Substitutions in a nanobody against an antibiotic biosynthesis monooxygenase

Target, an antibiotic biosynthesis monooxygenase from Alphaproteobacteria: MTQKQIQLTGAMICTTERLAEVRAALPEHIRLTRLEPGCLKFDVVERDGGRFEVDELFSDRAAFDAHQARGAASDWARVTAGLPREYEISEV

Starting nanobody: QVQLVESGGGSAQPGGSLRLSCAVSGSTFNIRESGWFRQAPGKQRELVARIERESGTINYADSVKGRFTISRDNGWNTVYLQSNSLKPEDSAVYYCNVKILLGDFNYIIKYWGQGTQVTVSS

Predicted starting complex, target first:
Amino acid sequence: MTQKQIQLTGAMICTTERLAEVRAALPEHIRLTRLEPGCLKFDVVERDGGRFEVDELFSDRAAFDAHQARGAASDWARVTAGLPREYEISEV
Amino acid sequence: QVQLVESGGGSAQPGGSLRLSCAVSGSTFNIRESGWFRQAPGKQRELVARIERESGTINYADSVKGRFTISRDNGWNTVYLQSNSLKPEDSAVYYCNVKILLGDFNYIIKYWGQGTQVTVSS
Repeated sequence: MTQKQIQLTGAMICTTERLAEVRAALPEHIRLTRLEPGCLKFDVVERDGGRFEVDELFSDRAAFDAHQARGAASDWARVTAGLPREYEISEV
Repeated sequence: QVQLVESGGGSAQPGGSLRLSCAVSGSTFNIRESGWFRQAPGKQRELVARIERESGTINYADSVKGRFTISRDNGWNTVYLQSNSLKPEDSAVYYCNVKILLGDFNYIIKYWGQGTQVTVSS
């Protein structure tokens, strides 16, 4: 059975008062995500206005679900709680 | 987490009908909207029909108005597109999507299916 890759793209918007904390937590979040089995791509780019653009690719649904679970239990989830997000999720 | 699988595509003669289905698995409670889009070769993906959950508002592209009907079951486990009076220009890959709003509506997630091909002979 051929597994479909999972792509997530979009952005999170960080308020000015939370930028320092988000910037501080981001490198470890990226490092840990890129070490996950099935993480094929995990790029985050900070733009003006506190916009953090993301481009993620995972080898299958199981890898994507595992990533979401680890993230939800992580320090990253605490640091970014409540920040606006707009994401699109597709099988590719 | 939500997964979408389209079905019901295929070949039709001009004037014929196809009923497209979008099976939605996972947590459907937070779905606020669903829609059907289509993409013909060399063209951008375009809206065909959309339906909002709370208002019940339905919108159609002008090119399909009166010929296509979007609907869904009460649990939003299946979204349909009844495509009547088909024309060759309706040939495209048809995609369903759902829009989920979380966190006081500031967390927006759109899920897309893989698409189903509709081909209307010329």

The site centers on the target strand from Arg85 to Glu91 and the preceding loop, Gly82 to Pro84. The binder's third hypervariable loop, CDR3, pairs with this strand through backbone hydrogen bonds, and its framework residues Gln3, Trp112 and Gln114 meet the strand's far end. Numbering is sequential along each chain and follows no antibody scheme. All structures and binding effects described here are computed predictions, not measurements.

Round 1 changes binder asparagine 106 to glutamine and tyrosine 107 to lysine. Asn106 hydrogen-bonds to the target backbone at Gly82 and Arg85 and touches Pro84, while Tyr107 lies against target Arg85 and Tyr87. The predicted effect is strongly unfavorable for binding. The variant cannot be placed reliably on the target. A longer amide may miss the loop, and lysine lacks the ring's packing surface.

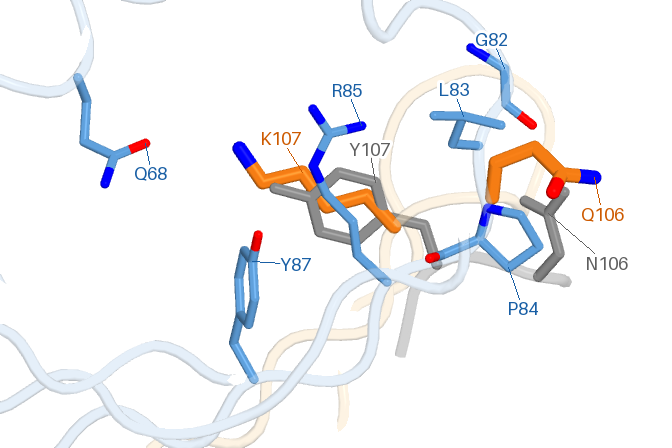
Asparagine 106 to glutamine and tyrosine 107 to lysine, with old side chains gray, new ones orange, and target residues, including Gly82, Arg85 and Tyr87, blue. Each close-up shows one of several predicted models, with close polar atoms joined by dashes; the text counts only contacts that most of the models share.

Round 2 changes tyrosine 107 to serine and isoleucine 109 to leucine. The tyrosine rests on target Arg85 and Tyr87, the isoleucine on Ile89. The prediction classes this mutant as affinity-reducing. Leu109 reaches target Tyr87 and Ile89, but Ser107 only grazes Leu83, Pro84 and Arg85, so lost ring packing is the likelier cause.

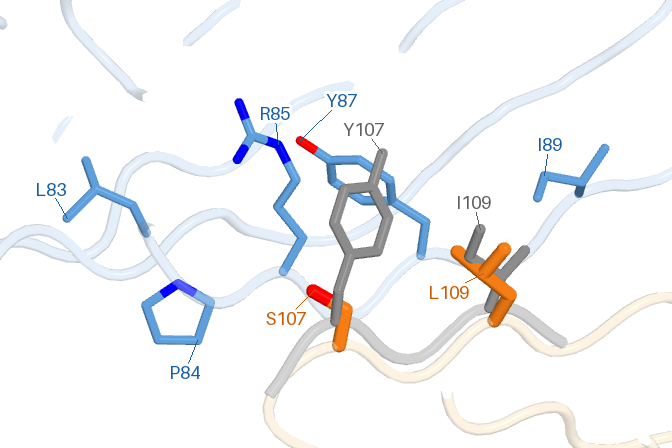
Tyrosine 107 to serine and isoleucine 109 to leucine, beside target Arg85, Tyr87 and Ile89.

Round 3 changes tyrosine 107 to lysine, isoleucine 108 to tryptophan and tyrosine 111 to proline. Tyr107 covers target Arg85 and Tyr87, Ile108 pairs with their backbone and touches Glu86, and Tyr111 meets Ile89. Modelled binding worsens greatly, and no dependable complex emerges. Proline, which fits strands poorly, may contribute.

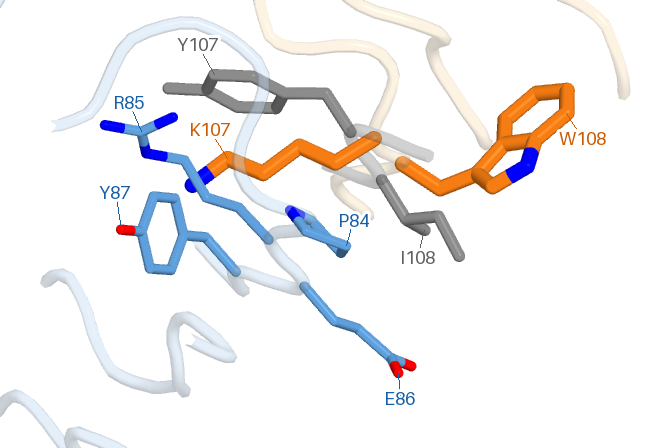
Isoleucine 108 to tryptophan and tyrosine 107 to lysine, overlaid on the earlier pose by target Arg85, Glu86 and Tyr87.

Round 4 changes tyrosine 107 to phenylalanine and isoleucine 108 to asparagine, both lying along target Arg85 to Tyr87. By the model's reckoning, this is a much weaker binder than the starting design. Its placement is uncertain, perhaps because asparagine favors an extended strand less than isoleucine does.

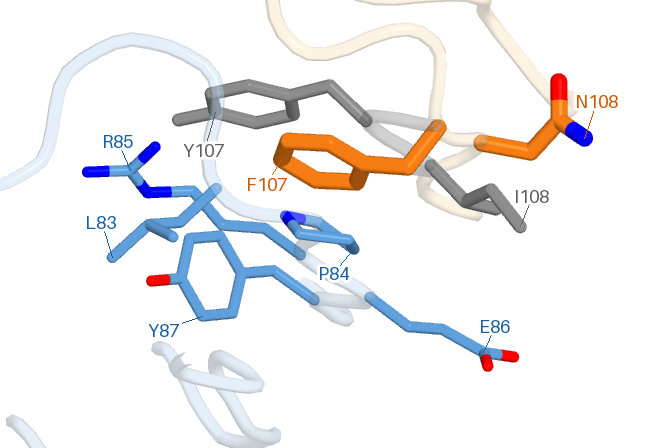
Isoleucine 108 to asparagine and tyrosine 107 to phenylalanine, overlaid on the earlier pose by target Arg85, Glu86 and Tyr87.

Round 5 changes isoleucine 108 to leucine and tyrosine 111 to phenylalanine, whose original side chains touch target Glu86 and Ile89 respectively. As far as predicted binding goes, the pair is highly detrimental. No trustworthy pose remains to show why such conservative substitutions cost so much.

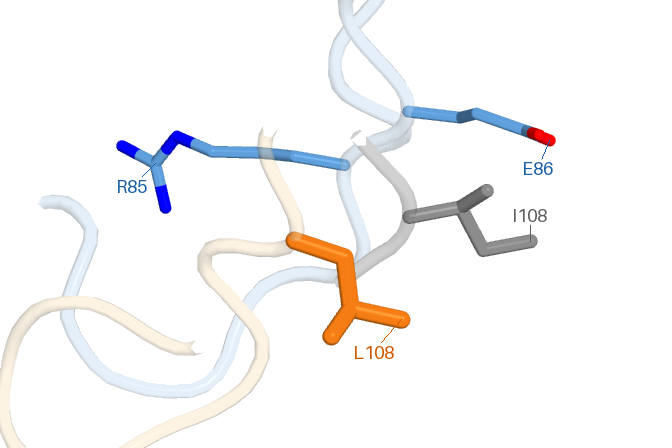
Isoleucine 108 to leucine, beside target Arg85 and Glu86.

Round 6 changes lysine 110 to tyrosine and tyrosine 111 to leucine. Lys110 pairs with the target backbone at Tyr87 and Ile89 and leans on Glu88, while Tyr111 touches Ile89. The substitutions greatly weaken computed binding, leaving the arrangement unresolved. Losing either the charge near Glu88 or the ring over Ile89 could matter.

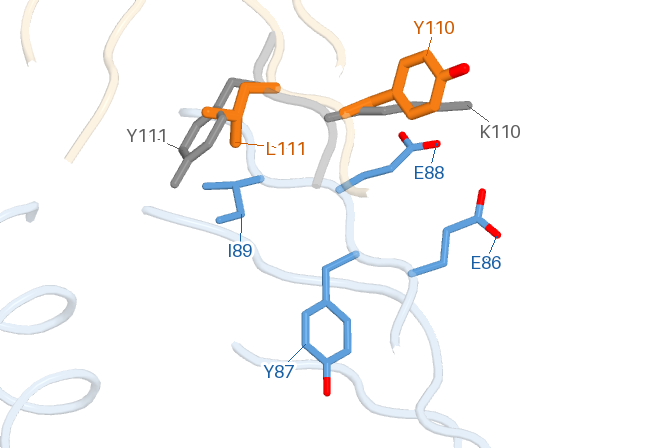
Lysine 110 to tyrosine and tyrosine 111 to leucine, overlaid on the earlier pose by target Glu88 and Ile89.

Round 7 changes isoleucine 108 to lysine and lysine 110 to phenylalanine, at positions touching target Glu86 and Glu88 respectively. The predicted effect is favorable, and this becomes the best design so far. Backbone pairing persists, Lys108 lies against target Glu86, and Phe110 spans Glu86 and Glu88. Binder Tyr107 leaves target Tyr87 to touch and hydrogen-bond with Gly82, while contacts with target Pro84 and Lys4 lapse. Charge complementarity at 108, broader packing at 110, or both may explain the gain.

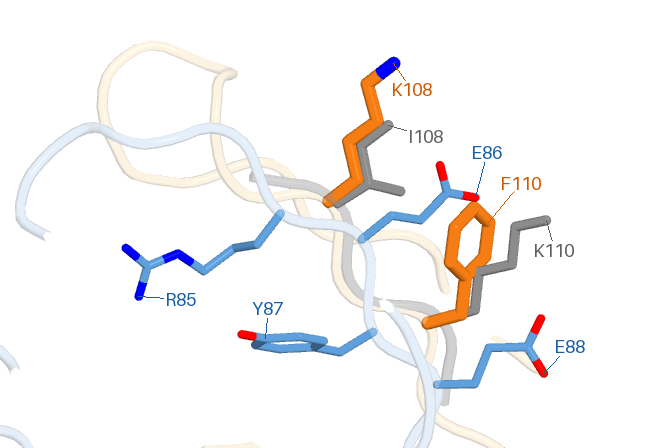
Lysine 110 to phenylalanine and isoleucine 108 to lysine, beside target Glu86 and Glu88.

Round 8 changes lysine 99 to leucine, isoleucine 109 to leucine and phenylalanine 110 to arginine. Lys99 has no lasting target contact, Ile109 touches target Ile89, and Phe110 covers Glu86 and Glu88. The mutant is computed to be affinity-enhancing, and all three substitutions carry forward. Leu99 stays off the interface, Leu109 turns to target Tyr87, and Arg110 keeps only the backbone pairing. Binder Lys108 now forms a salt bridge with target Glu86. Arginine may suit this acidic stretch, though its contacts do not show that.

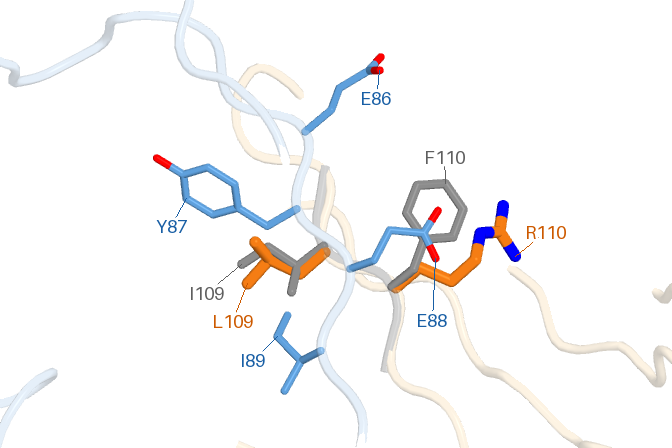
Phenylalanine 110 to arginine and isoleucine 109 to leucine, beside target Glu86 to Ile89.

Round 9 changes asparagine 106 to threonine, tyrosine 107 to proline and tyrosine 111 to phenylalanine. Asn106 and Tyr107 hold target Gly82 and Arg85, and Tyr111 meets Ile89. Predicted binding falls far below that of the best design so far, with no credible docking. Proline may distort the backbone where pairing begins.

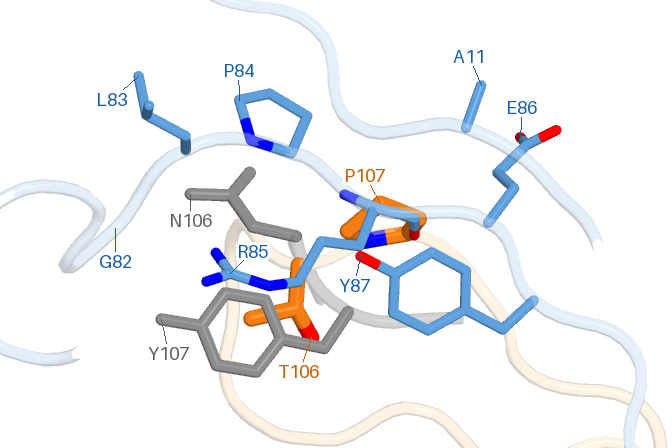
Tyrosine 107 to proline and asparagine 106 to threonine, overlaid on the earlier pose by target Gly82, Pro84 and Arg85.

Round 10 changes asparagine 106 to tyrosine and leucine 109 to aspartate. Asn106 bonds to target Gly82 and Arg85, and Leu109 rests on Tyr87. The model makes this a far weaker binder and cannot settle its position. Aspartate probably suits neither the aromatic contact nor the acidic strand, and tyrosine may crowd the loop.

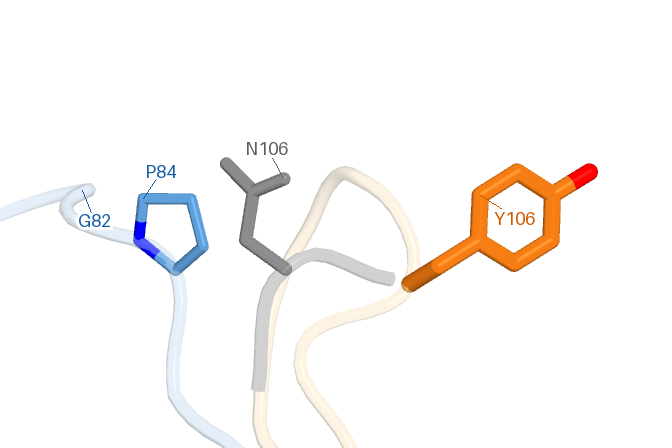
Asparagine 106 to tyrosine, overlaid on the earlier pose by target Gly82 and Pro84.

Round 11 changes isoleucine 100 to valine and tyrosine 107 to tryptophan. Ile100 has no persistent target partner, while Tyr107 touches target Arg85 and hydrogen-bonds to Gly82. For predicted binding the pair is about neutral, and it is not kept. Val100 also lacks a partner, and Trp107 retains only Arg85. The larger ring may offset the lost hydrogen bond.

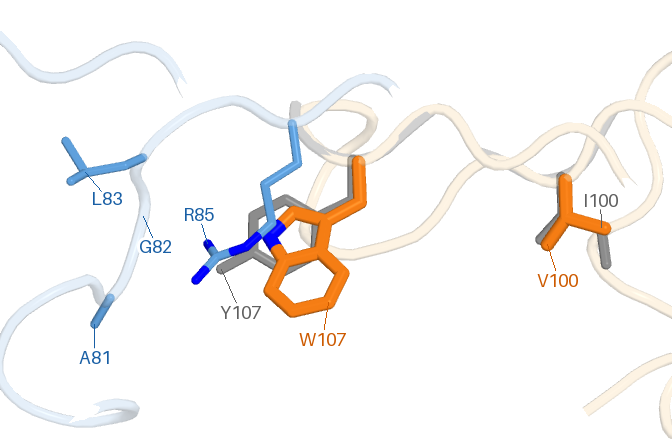
Tyrosine 107 to tryptophan and isoleucine 100 to valine, with target Gly82 and Arg85.

Round 12 changes asparagine 106 to glutamine, tyrosine 107 to histidine and tyrosine 111 to phenylalanine. Asn106 and Tyr107 engage target Gly82 and Arg85, and Tyr111 lies on Ile89. Together the substitutions sharply weaken modelled binding. No reliable complex results, suggesting that chemical resemblance is not enough at one or more of these positions.

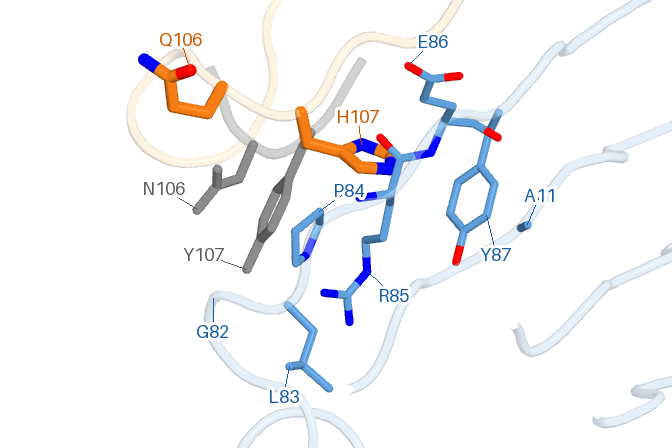
Tyrosine 107 to histidine and asparagine 106 to glutamine, overlaid on the earlier pose by target Gly82, Pro84 and Arg85.

Round 13 changes asparagine 106 to threonine, tyrosine 107 to glutamate and arginine 110 to tyrosine. Asn106 and Tyr107 contact target Gly82 and Arg85, while Arg110 pairs with Tyr87 and Ile89. The computed effect is very unfavorable, and the pose is indeterminate. A more negative CDR3 may be repelled by the target's glutamates.

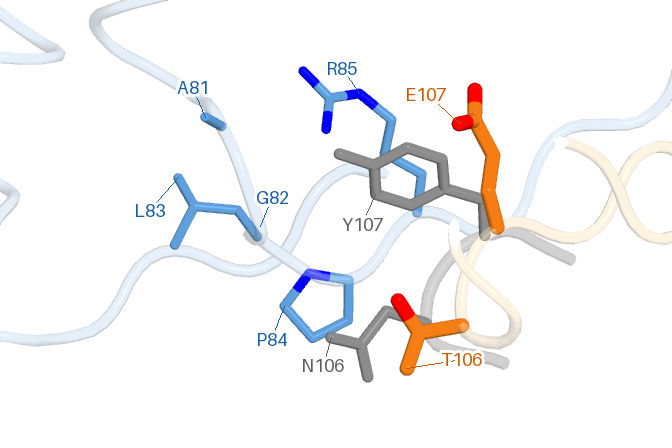
Tyrosine 107 to glutamate and asparagine 106 to threonine, beside target Gly82, Pro84 and Arg85.

Round 14 changes lysine 108 to isoleucine, leucine 109 to isoleucine and arginine 110 to lysine. Lys108 salt-bridges target Glu86, Leu109 touches Tyr87, and Arg110 pairs with the target backbone. The mutant is predicted to be strongly affinity-reducing. Backbone pairing survives, with Ile108 on target Glu86, Ile109 on Ile89 and Lys110 on Glu88, but the salt bridge and Tyr107's hold on Gly82 disappear. This is the starting sequence plus Leu99, so the earlier gains appear to depend on side chains within 108 to 110.

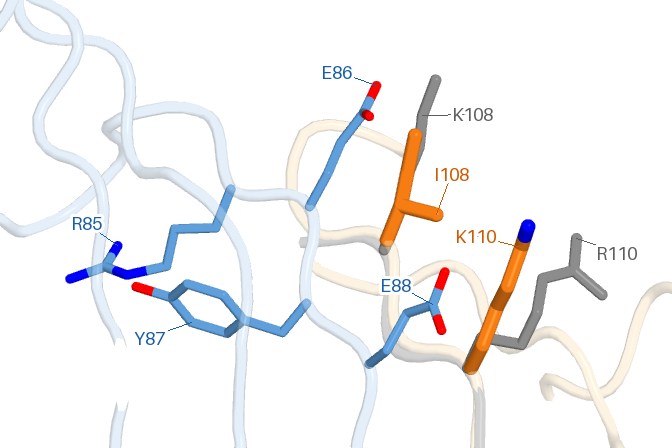
Lysine 108 to isoleucine and arginine 110 to lysine, beside target Glu86 and Glu88.

Round 15 changes leucine 109 to methionine and tyrosine 111 to glutamine, replacing the residues against target Tyr87 and Ile89. Expected binding worsens markedly, and the binder finds no well-defined position. More flexible or more polar side chains may cover this hydrophobic patch poorly.

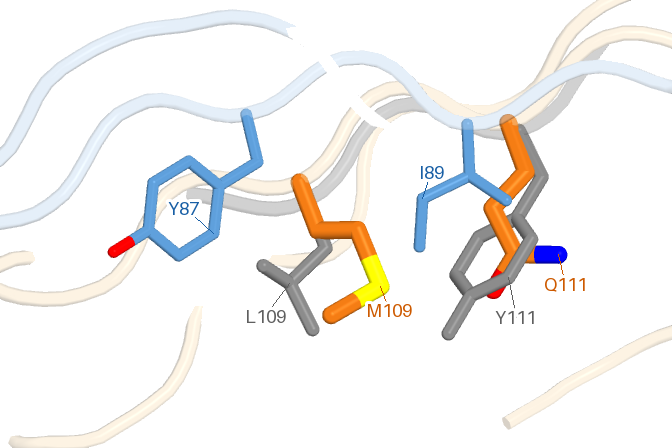
Leucine 109 to methionine and tyrosine 111 to glutamine, beside target Tyr87 and Ile89.

Round 16 changes lysine 108 to tyrosine and arginine 110 to asparagine. Both old residues pair with the target strand, and Lys108 also bridges to Glu86. The variant is modelled as much weaker than the best design so far. Its docking is uncertain, plausibly because the positive charges facing the glutamates are gone.

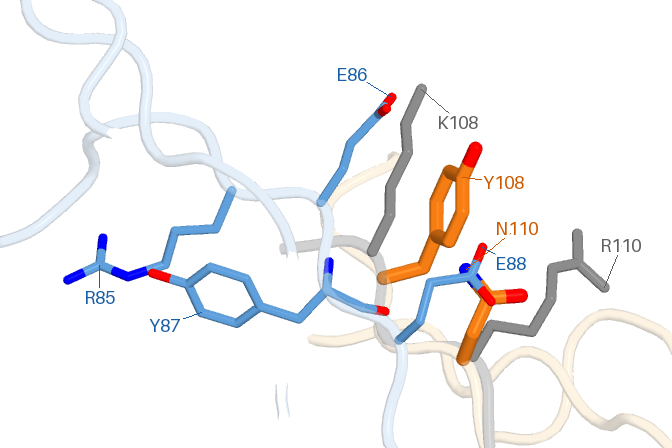
Lysine 108 to tyrosine and arginine 110 to asparagine, overlaid on the earlier pose by target Glu86 and Glu88.

Round 17 changes phenylalanine 105 to arginine and tyrosine 107 to tryptophan. Phe105 makes no consistent target contact, and Tyr107 meets target Gly82 and Arg85. For predicted binding the pair is beneficial, and both carry forward. Arg105 brushes target Gly82 and Leu83, and Trp107 lies on Arg85. Since tryptophan is part of the neutral pair in round 11, Arg105 may be responsible, but its faint contacts do not explain the gain.

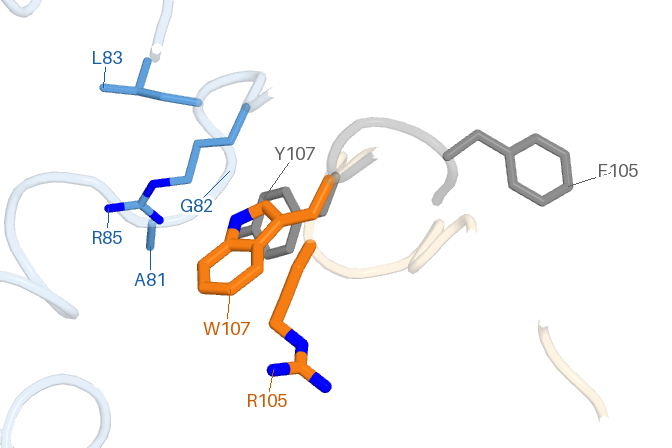
Tyrosine 107 to tryptophan and phenylalanine 105 to arginine, beside target Gly82, Leu83 and Arg85.

Round 18 changes lysine 108 to tyrosine and leucine 109 to glutamine. In the best design so far, Lys108 touches target Glu86, now without a salt bridge, and Leu109 spans Tyr87 and Ile89. The substitutions severely weaken computed binding and leave no convincing pose. Lost charge and lost hydrophobic packing are both plausible causes.

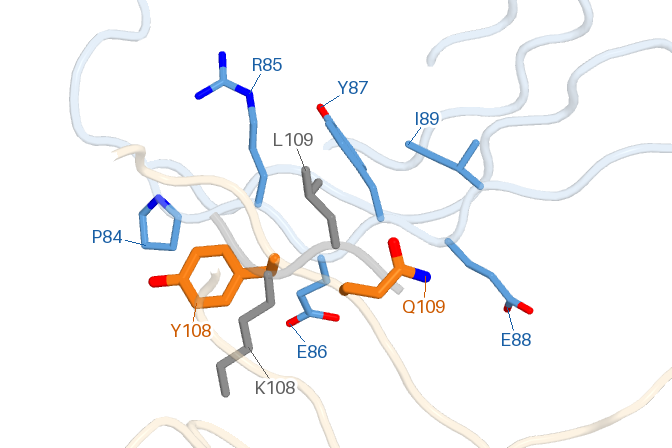
Lysine 108 to tyrosine and leucine 109 to glutamine, beside target Glu86, Tyr87 and Ile89.

Round 19 changes threonine 28 to isoleucine, arginine 105 to leucine and leucine 109 to isoleucine. Thr28, in CDR1, has no stable target contact, Arg105 skims target Gly82 and Leu83, and Leu109 covers Tyr87 and Ile89. The predicted effect is unfavorable. Each new residue repeats its predecessor's contact pattern, which leaves the loss unexplained.

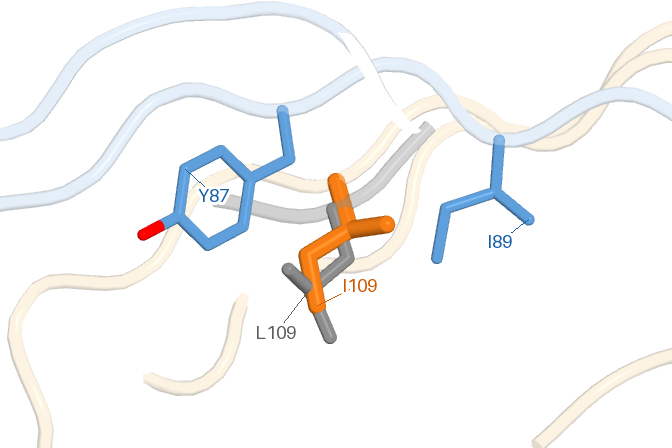
Leucine 109 to isoleucine, beside target Tyr87 and Ile89.

The best design overall comes from round 17: QVQLVESGGGSAQPGGSLRLSCAVSGSTFNIRESGWFRQAPGKQRELVARIERESGTINYADSVKGRFTISRDNGWNTVYLQSNSLKPEDSAVYYCNVLILLGDRNWKLRYWGQGTQVTVSS

It differs from the start by Leu99, Arg105, Trp107, Lys108, Leu109 and Arg110. It is predicted to bind far better, and its interface is modelled with confidence.

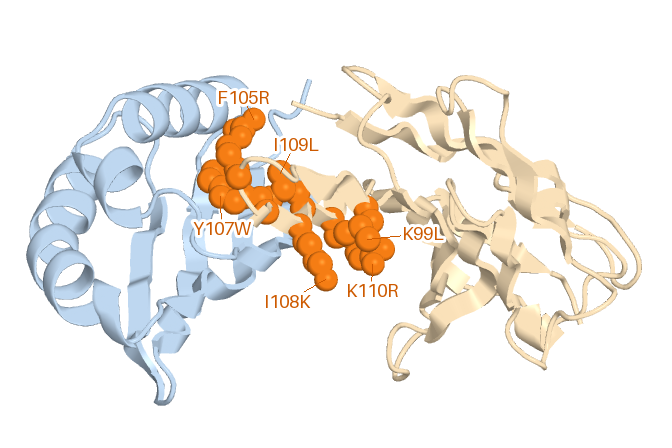
The whole final complex, target pale blue and binder pale orange, with side chains that differ from the start as orange spheres.

The predictions favor a binder whose residues 106 to 112 pair with the target backbone from Arg85 to Ile89, with side chains matched to the strand's alternating faces. Toward target Glu86 and Glu88 they favor lysine at 108 and arginine at 110, although phenylalanine at 110 also appears in an improved design. On the other face they favor tyrosine or tryptophan at 107 against target Arg85, and leucine at 109 with tyrosine at 111 over the patch formed by Tyr87 and Ile89. Arginine at 105 is a more tentative preference. In the framework, Trp112 hydrogen-bonds to target Glu88, and Gln3 and Gln114 meet Glu91, but these positions are never varied.

The predictions argue against replacing binder Asn106 or Tyr111, since every variant that does so loses a reliable pose. They also disfavor small or charged residues at 107, polar or acidic ones at 109, and giving up Lys108. Every round combines substitutions, so each single-position preference remains an inference.